Mutating a nanobody against a Heyndrickxia SLAP domain-containing protein

Our target is a SLAP domain-containing protein from Heyndrickxia, with this sequence: MQNLQFERAWDKTISEKDRERINNVFLKTNSSTNRGIQFTPLWQAVNHKSELLVTTLIQNFSEQTLIFNNRKLLYFKNNKLIAEHIFSIPNLLVERNTSIPWTFIFPVNSVLQQADLLNGYIEMDEKNN

Our binder is a nanobody, numbered sequentially along its chain, and it starts as: QVQLVESGGGLVQPGGSLRLSCAASGFDLEYYDLYWVRQAPGKGPEWLSHMSRDGNTIKYTDSVKGRFTISRDNAKNTLYLQMNSLKPDDTAVYYCVAENYFGPYKGYWGQGTQVTVSS

Predicted structure:
């Protein structure tokens, strides 16, 4: 019922090992009882610019296409807000019943603490966009 | 195996020019964000230039703007830095960096090439 899709640059660059890992996460989380939009964690890192990189499987269990036009995302660890940022990604459309991996880049000025940034999760701020 | 190899450094007099090359193997530069970075002795890294993976965005730090030009040849899988009007303050080890965000974060650095600007 759910479809797993890869954006073109992902499809051309991702290793077979990492593709298999994403597919396994997709299969474990692909349930007909899930609702709404889920952001299933895959990887996190901090780059040389001190940006927080959050790679997630975006899973759309709804009947509507998800778009990222001034969409606020929140990054939590242990129920504590660590970062928040507004994303506009015109090329990212997540159709109904579709899962797609994506990396969200939280700029250094959006990160609210300096350490202990990994192993968190994303939630979408649905109130008033 | 993934590798970046810089070349073209050396000793040059003030006002001179050098062209640095960065040859990539094991991956295609065209899918990566690309940077030139330099590090002078006793100083932190200075990020000089960025070319986005689609080639549409090129940025320079103020200290090199107008003197340095980043470019890429996808057929040769090579990144370049043309450096003109060199000053003693440009003396540093120069590195190319390739970054990929499609999957686990991957950042690749070369070993660097020394540029020395002196009389």
């Amino acid at each position: 019922m759910q479809n797993l899709q890869f954006e073109r640059a992902w499809d051309k660059t991702i290793s077979e090992k990492d593709r298999e890992r994403i597919n396994n996460v997709f299969l474990k989380t692909n349930s007909s009882t899930n609702r709404g939009i889920q952001f299933t964690p895959l990887w996190q890192a901090v780059n040389h610019k001190s940006e927080l990189l959050v790679t997630t499987l975006i899973q759309n269990f709804s009947e509507q296409t998800l778009i990222f036009n001034n969409r606020k995302l929140l990054y939590f660890k242990n129920n504590k807000l660590i970062a928040e940022h507004i994303f506009s990604i015109p090329n990212l459309l997540v159709e109904r019943n579709t899962s797609i991996p994506w990396t969200f880049i939280f700029p250094v000025n959006s990160v609210l603490q300096q350490a202990d940034l990994l192993n968190g999760y994303i939630e979408m701020d649905e109130k008033n966009n | 195996q993934v590798q970046l190899v810089e070349s073209g450094g050396g000793l040059v007099q003030p006002g001179g020019s050098l062209r640095l090359s960065c040859a990539a193997s094991g991956f295609d530069l065209e899918y990566y964000d690309l940077y030139w970075v330099r590090q002078a002795p006793g100083k932190g890294p200075e990020w000089l230039s960025h070319m986005s993976r689609d080639g549409n965005t090129i940025k320079y730090t103020d200290s090199v703007k107008g003197r340095f030009t980043i470019s890429r040849d996808n057929a040769k899988n090579t990144l370049y830095l043309q450096m003109n009007s060199l000053k003693p303050d440009d003396t540093a080890v120069y590195y190319c960096v390739a970054e990929n965000y499609f999957g686990p974060y991957k950042g690749y650095w070369g070993q660097g090439t020394q540029v020395t600007v002196s009389s």

Every structure and every effect on binding here is a computed best guess, and none has been measured.

We begin in the binder's CDR3 loop with F102G, which removes a phenyl ring resting against the target's Ala9 and Trp10. So, F102G versus the starting design: the variant is predicted to bind far more weakly. Glycine only grazes the target's Trp10, Thr13 and Ile14, and contacts shift elsewhere. Presumably we lose a useful nonpolar surface and make the loop floppier too. The starting sequence remains our working design, the one we mutate until something beats it.

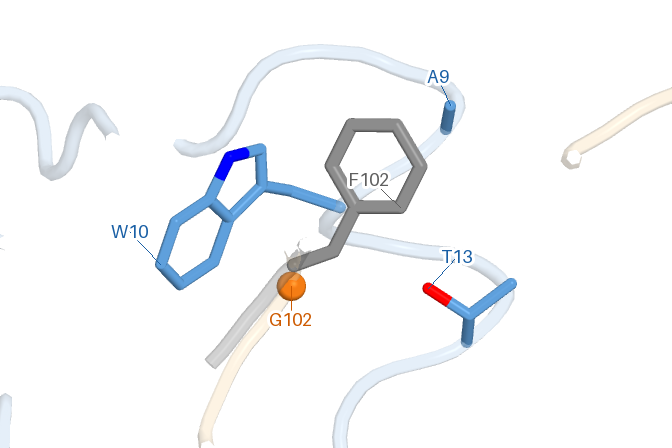
F102G beside target Ala9, Trp10 and Thr13, with the old side chain gray, the new residue orange and the target blue. Only one of the repeated predictions is pictured each time, with dashes for its possible hydrogen bonds; only those that persist from model to model count as bonds in the text.

F102Y adds a hydroxyl to that same ring by the target's Ala9 and Trp10. One would expect this variant to bind more tightly than the working design. Tyrosine keeps both contacts and also reaches the target's Thr13, so it probably covers this helical patch more fully. We carry F102Y forward.

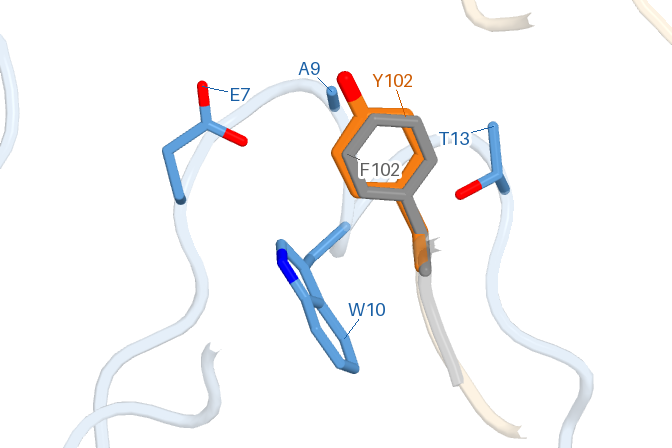
F102Y beside target Glu7, Ala9, Trp10 and Thr13.

Y102F/Y105D takes that hydroxyl away again and puts aspartate in place of CDR3's Tyr105, which lies across the target's Ala45, Asn47 and Leu53. With this pair, the modelled complex seems much more loosely bound. The Thr13 contact goes, and Asp105 finds no lasting partner. The reversal alone should only undo our earlier gain, so the rest likely comes from putting a short, charged side chain over a largely nonpolar patch.

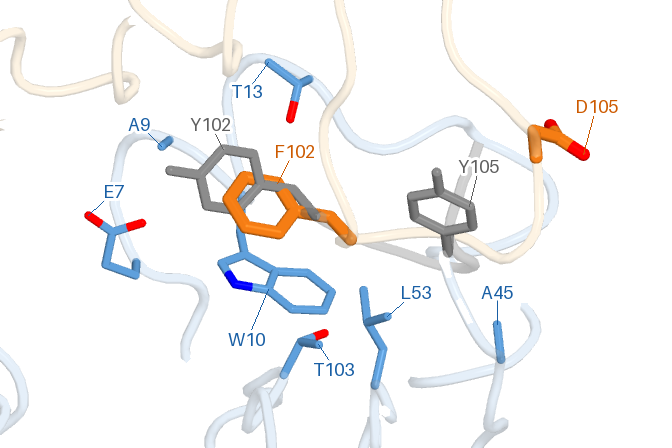
Y102F/Y105D with target residues including Ala9, Trp10, Thr13, Ala45 and Leu53.

Over in CDR1, Y31F removes the hydroxyl from a tyrosine that leans on the target's Ala9, Lys12 and Thr13. Set against the working design, the variant is predicted to bind about the same. Phenylalanine touches the same residues, which suggests that the ring does the work here. We keep Tyr31.

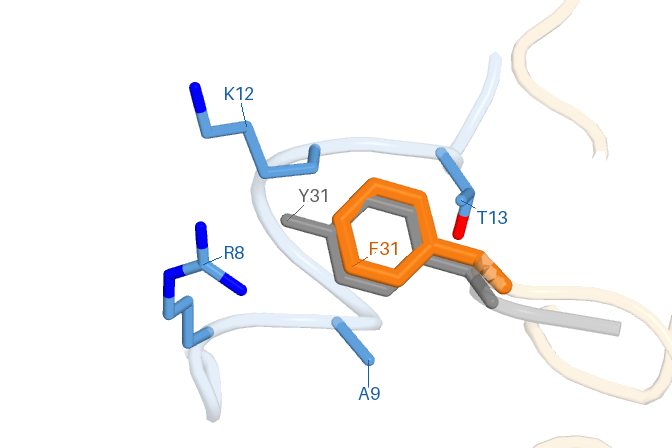
Y31F beside target Arg8, Ala9, Lys12 and Thr13.

Y35K changes another CDR1 tyrosine, one that sits against the target's His48 and Lys49 and hydrogen-bonds to the latter. We would expect this variant to bind far more weakly than the working design. The new lysine still touches Lys49, bringing two positive charges together, and the binder's framework Trp47 loses contact with His48. Repulsion is a likely cause, along with the lost packing.

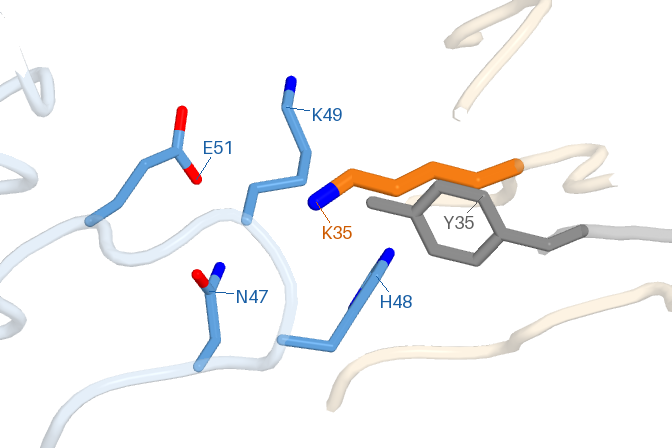
Y35K beside target Asn47, His48, Lys49 and Glu51.

Y101T/Y102S shrinks two CDR3 rings. Tyr101 contacts the target's Leu53 and Ile105 and hydrogen-bonds to Asn47 and, through the backbone, to Thr103, while Tyr102 covers the target's Ala9, Trp10 and Thr13. With both mutations, the computed complex seems more loosely bound. Thr101 holds only Thr103, backbone bond included, and Ser102 only Trp10. New contacts appear, including a salt bridge from binder Arg53 to target Glu7, but they apparently cannot make up for the two rings.

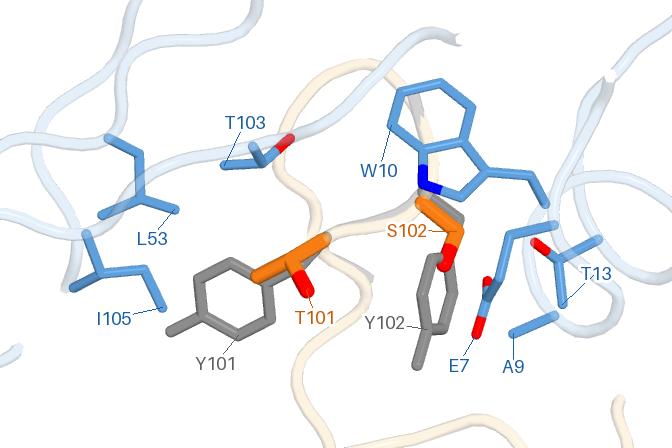
Y101T/Y102S with target residues including Ala9, Trp10, Leu53, Thr103 and Ile105.

Y102R/G103L replaces the same Tyr102 and enlarges its neighbour Gly103, which just brushes the target's Trp10, Trp43, Thr55 and Thr103. So, this pair versus the working design: predicted binding is far weaker. The binder cannot be placed on the target with confidence, so we have no new contacts to trust. The charge, the bulk or both could be responsible.

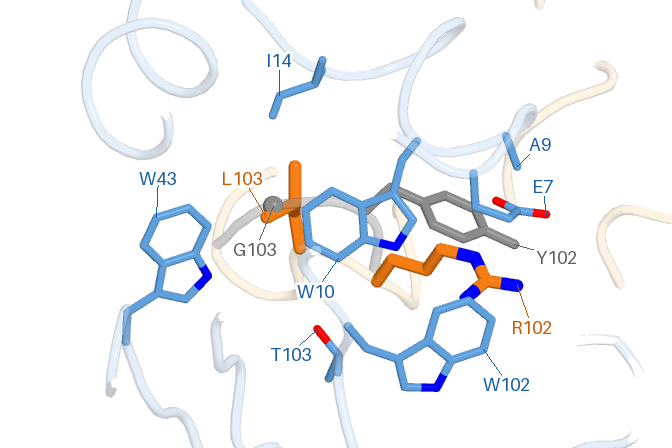
Y102R/G103L with target residues including Ala9, Trp10, Ile14, Trp43 and Thr103.

N100G/G107Q changes two CDR3 residues that do little at the interface: Asn100 skims the target's Thr13, and Gly107 has no consistent partner. One would expect the variant to hold the target more tightly than the working design does. Gly100 makes no regular contact, and Gln107 only grazes the target's His48, so the contacts don't explain the gain. Moving a glycine might let the loop adopt its bound shape more easily. We carry both mutations forward, without knowing which matters.

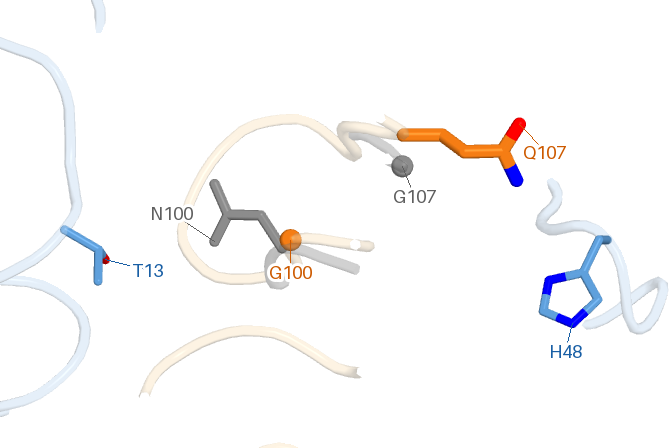
N100G/G107Q beside target Thr13 and His48.

G103R puts a long, charged side chain on the CDR3 glycine that lightly touches the target's Trp10, Trp43, Thr55 and Thr103. With G103R, the predicted complex seems far more loosely bound. No reliable binding arrangement emerges. Since even glycine reaches the target here, there is probably too little room for arginine.

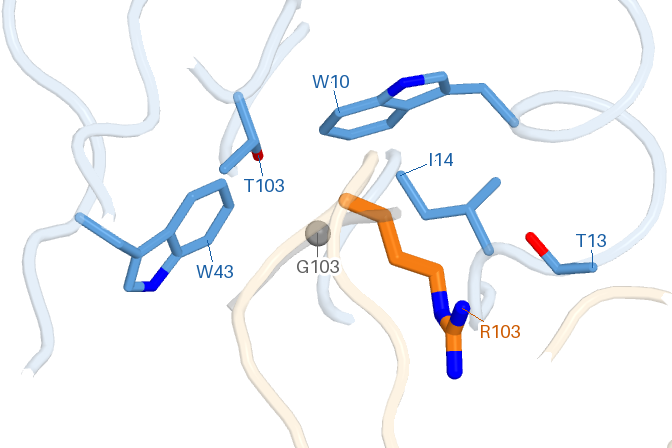
G103R among target Trp10, Thr13, Ile14, Trp43 and Thr103.

Back in CDR1, Y31K swaps lysine for the ring lying on the target's Ala9, Lys12 and Thr13. Next to the working design, this variant is computed to bind much more weakly. Lys31 hardly reaches Thr13, and the binder's Tyr101 loses its hydrogen bond to target Asn47 while settling against Thr103. Phenylalanine was tolerated here, so the missing ring is the likely problem, perhaps compounded by a positive charge near Lys12.

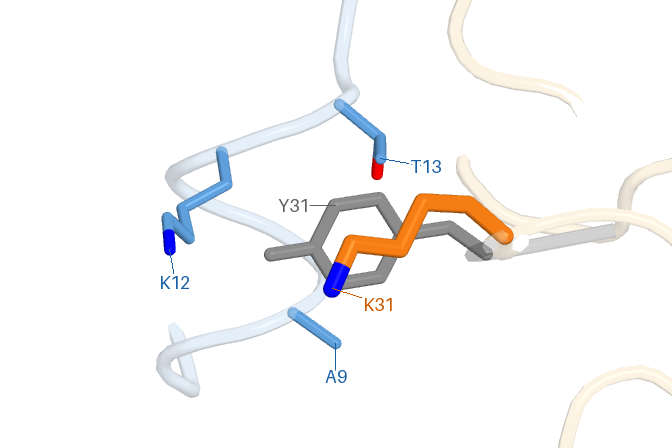
Y31K beside target Ala9, Lys12 and Thr13.

Y31R/Y35N replaces that same Tyr31 together with Tyr35, which in the current working design rests only on the target's His48. We would expect weaker binding from this variant. Arg31 makes no sustained contact, and Asn35 barely reaches His48, so lost packing plausibly accounts for the drop. The contacts don't tell us why this pair costs less than Y31K alone.

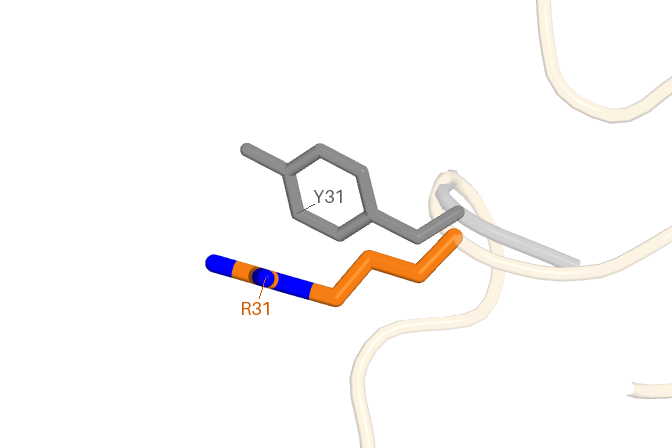
Y31R, with the old binder laid onto the new pose and no target residue near enough to draw.

Y35I gives the binder a branched, nonpolar side chain in place of the tyrosine on the target's His48. With Y35I, the modelled complex seems about as tightly bound as before. Isoleucine makes only glancing contact with His48, so this ring looks dispensable, and the earlier trouble with lysine here probably owes more to charge. With no gain, Tyr35 stays.

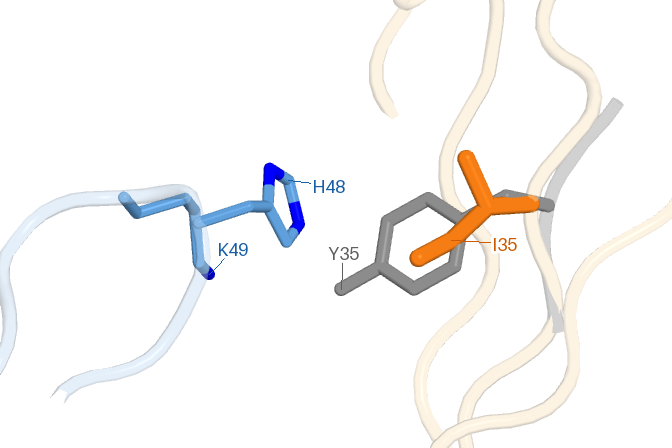
Y35I beside target His48 and Lys49.

E99S/Y102R alters CDR3's Glu99, which hydrogen-bonds to the target's His48, and Tyr102, which covers the target's Ala9, Trp10 and Thr13. So, this variant versus the working design: the prediction is much weaker binding. Its placement is too uncertain for us to read contacts. Both variants containing Arg102 behave this way, which casts suspicion on the arginine, but each carries a second mutation.

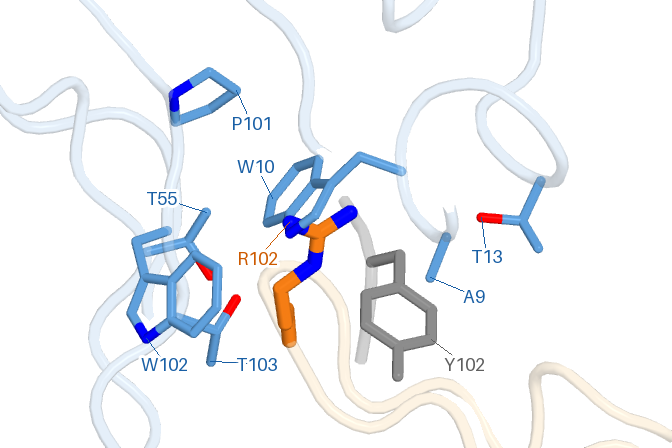
Y102R, laid onto the earlier design's pose, near target residues including Ala9, Trp10 and Thr13.

Now we take G103L by itself, again at the glycine that skims the target's Trp10, Trp43, Thr55 and Thr103. One would expect it to bind far more weakly than the working design. Leucine does find partners in the target's Trp10, Arg21, Ile22, Leu42 and Trp43. But the target's Asp18 loses both its contact with binder Pro104 and its salt bridge to binder Lys106. The bulk seems to push the loop out of position, so a residue can gain contacts while the whole interface suffers.

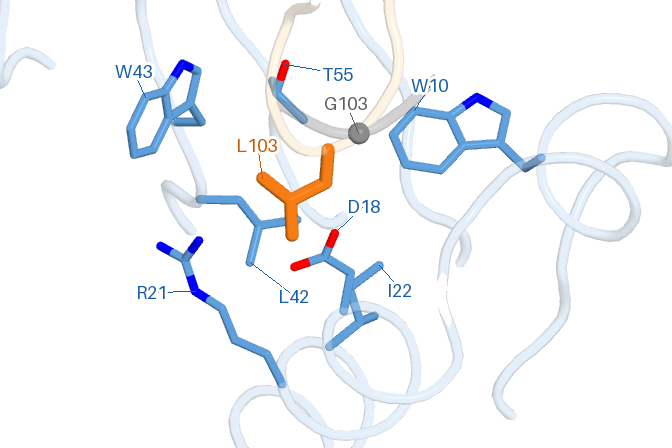
G103L among target Trp10, Asp18, Arg21, Ile22, Leu42, Trp43 and Thr55.

Y101F removes the hydroxyl from the CDR3 tyrosine that hydrogen-bonds to the target's Asn47 and lies on Leu53 and Ile105. With Y101F, the predicted complex seems more tightly bound. Phe101 nestles against the target's Leu53, Thr103 and Ile105 and keeps the backbone bond to Thr103. The binder's Glu99 moves its hydrogen bond from target His48 to Asn47, though it now sits near the like-charged Glu51, and binder Gln107 bonds to His48 instead. Perhaps the plain ring suits this nonpolar patch better while other side chains satisfy the polar groups. Y101F joins the working design.

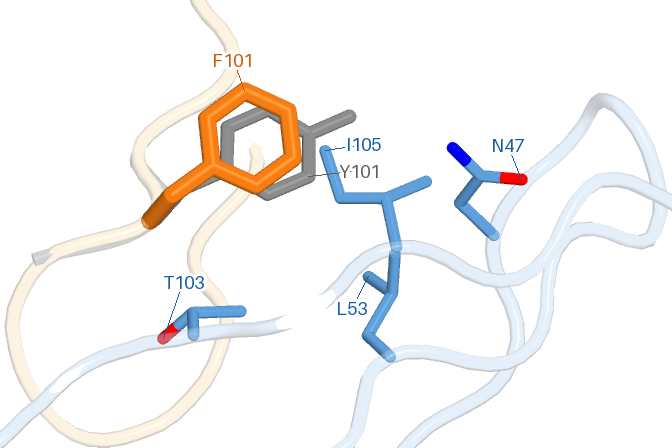
Y101F beside target Asn47, Leu53, Thr103 and Ile105.

Y102K puts lysine where the binder's tyrosine covers the target's Ala9, Trp10 and Thr13. Compared with the working design, the variant is predicted to bind far more weakly. There is no dependable structure of the complex to inspect. Still, this is a single mutation, and together with the other substitutions here it suggests that the site needs an aromatic ring.

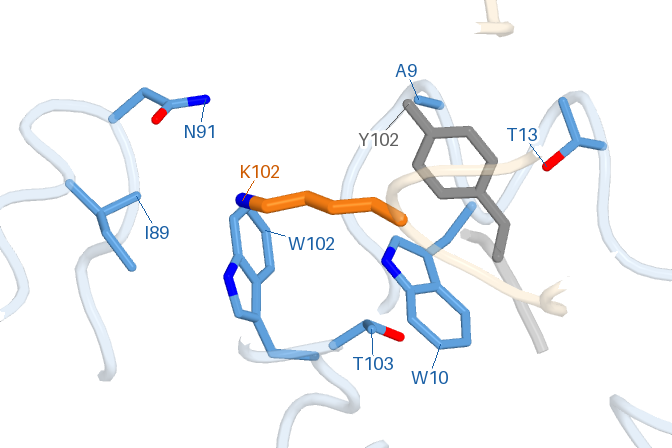
Y102K, laid onto the earlier design's pose, near target residues including Ala9, Trp10 and Thr13.

P104K replaces the CDR3 proline that sits against the target's Asp18 and Trp43. We would expect this variant to bind more weakly than the working design. Lys104 keeps the Trp43 contact and makes a backbone hydrogen bond to Asp18, but no salt bridge, despite the opposite charges. Proline's rigidity probably helps hold the loop in shape, and Pro104 stays.

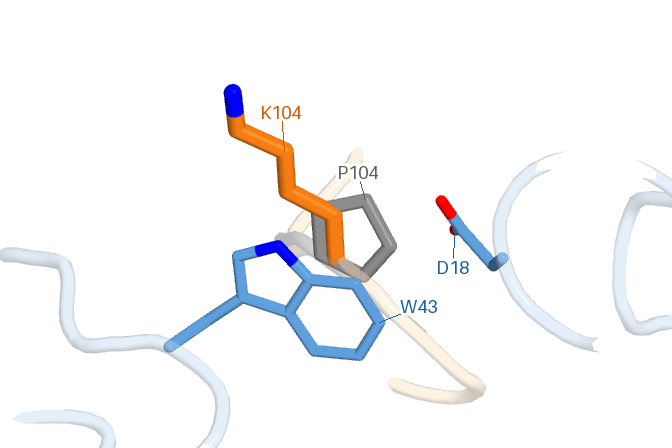
P104K beside target Asp18 and Trp43.

The best design overall therefore carries N100G/Y101F/F102Y/G107Q. It is predicted to bind far more tightly than the starting design, and its interface is modelled with confidence. Its sequence is: QVQLVESGGGLVQPGGSLRLSCAASGFDLEYYDLYWVRQAPGKGPEWLSHMSRDGNTIKYTDSVKGRFTISRDNAKNTLYLQMNSLKPDDTAVYYCVAEGFYGPYKQYWGQGTQVTVSS

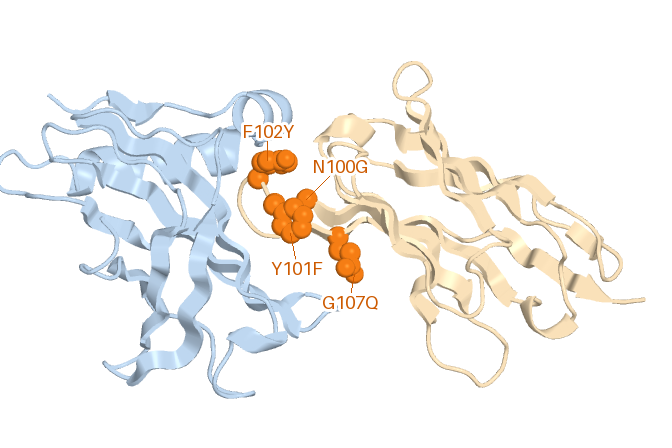
The whole final complex, with the target pale blue, the binder pale orange and side chains that differ from the start as orange spheres.

So what does this target want from a binder? The predictions favor aromatic rings on two patches. On one, the binder's positions 31 and 102 cover the target's helical stretch from Ala9 to Thr13. Tyrosine or phenylalanine serves at 31, and tyrosine is preferred at 102. On the other, around the target's Leu53, they favor phenylalanine at binder position 101 and tyrosine at 105.

They also favor a CDR3 that keeps Gly103 and Pro104 where it passes the target's Trp43, and that carries Gly100 and Gln107 as a pair. In the best design, the binder's Glu99 and Gln107 supply hydrogen bonds to the target's Asn47 and His48, although neither is tested alone. Binder position 35 is more forgiving, accepting isoleucine as well as tyrosine.

Finally, the predictions steer us away from bulk at binder position 103, from lysine at 104 or at 35, beside the target's Lys49, and from trading the rings at 31, 101, 102 and 105 for small or charged side chains.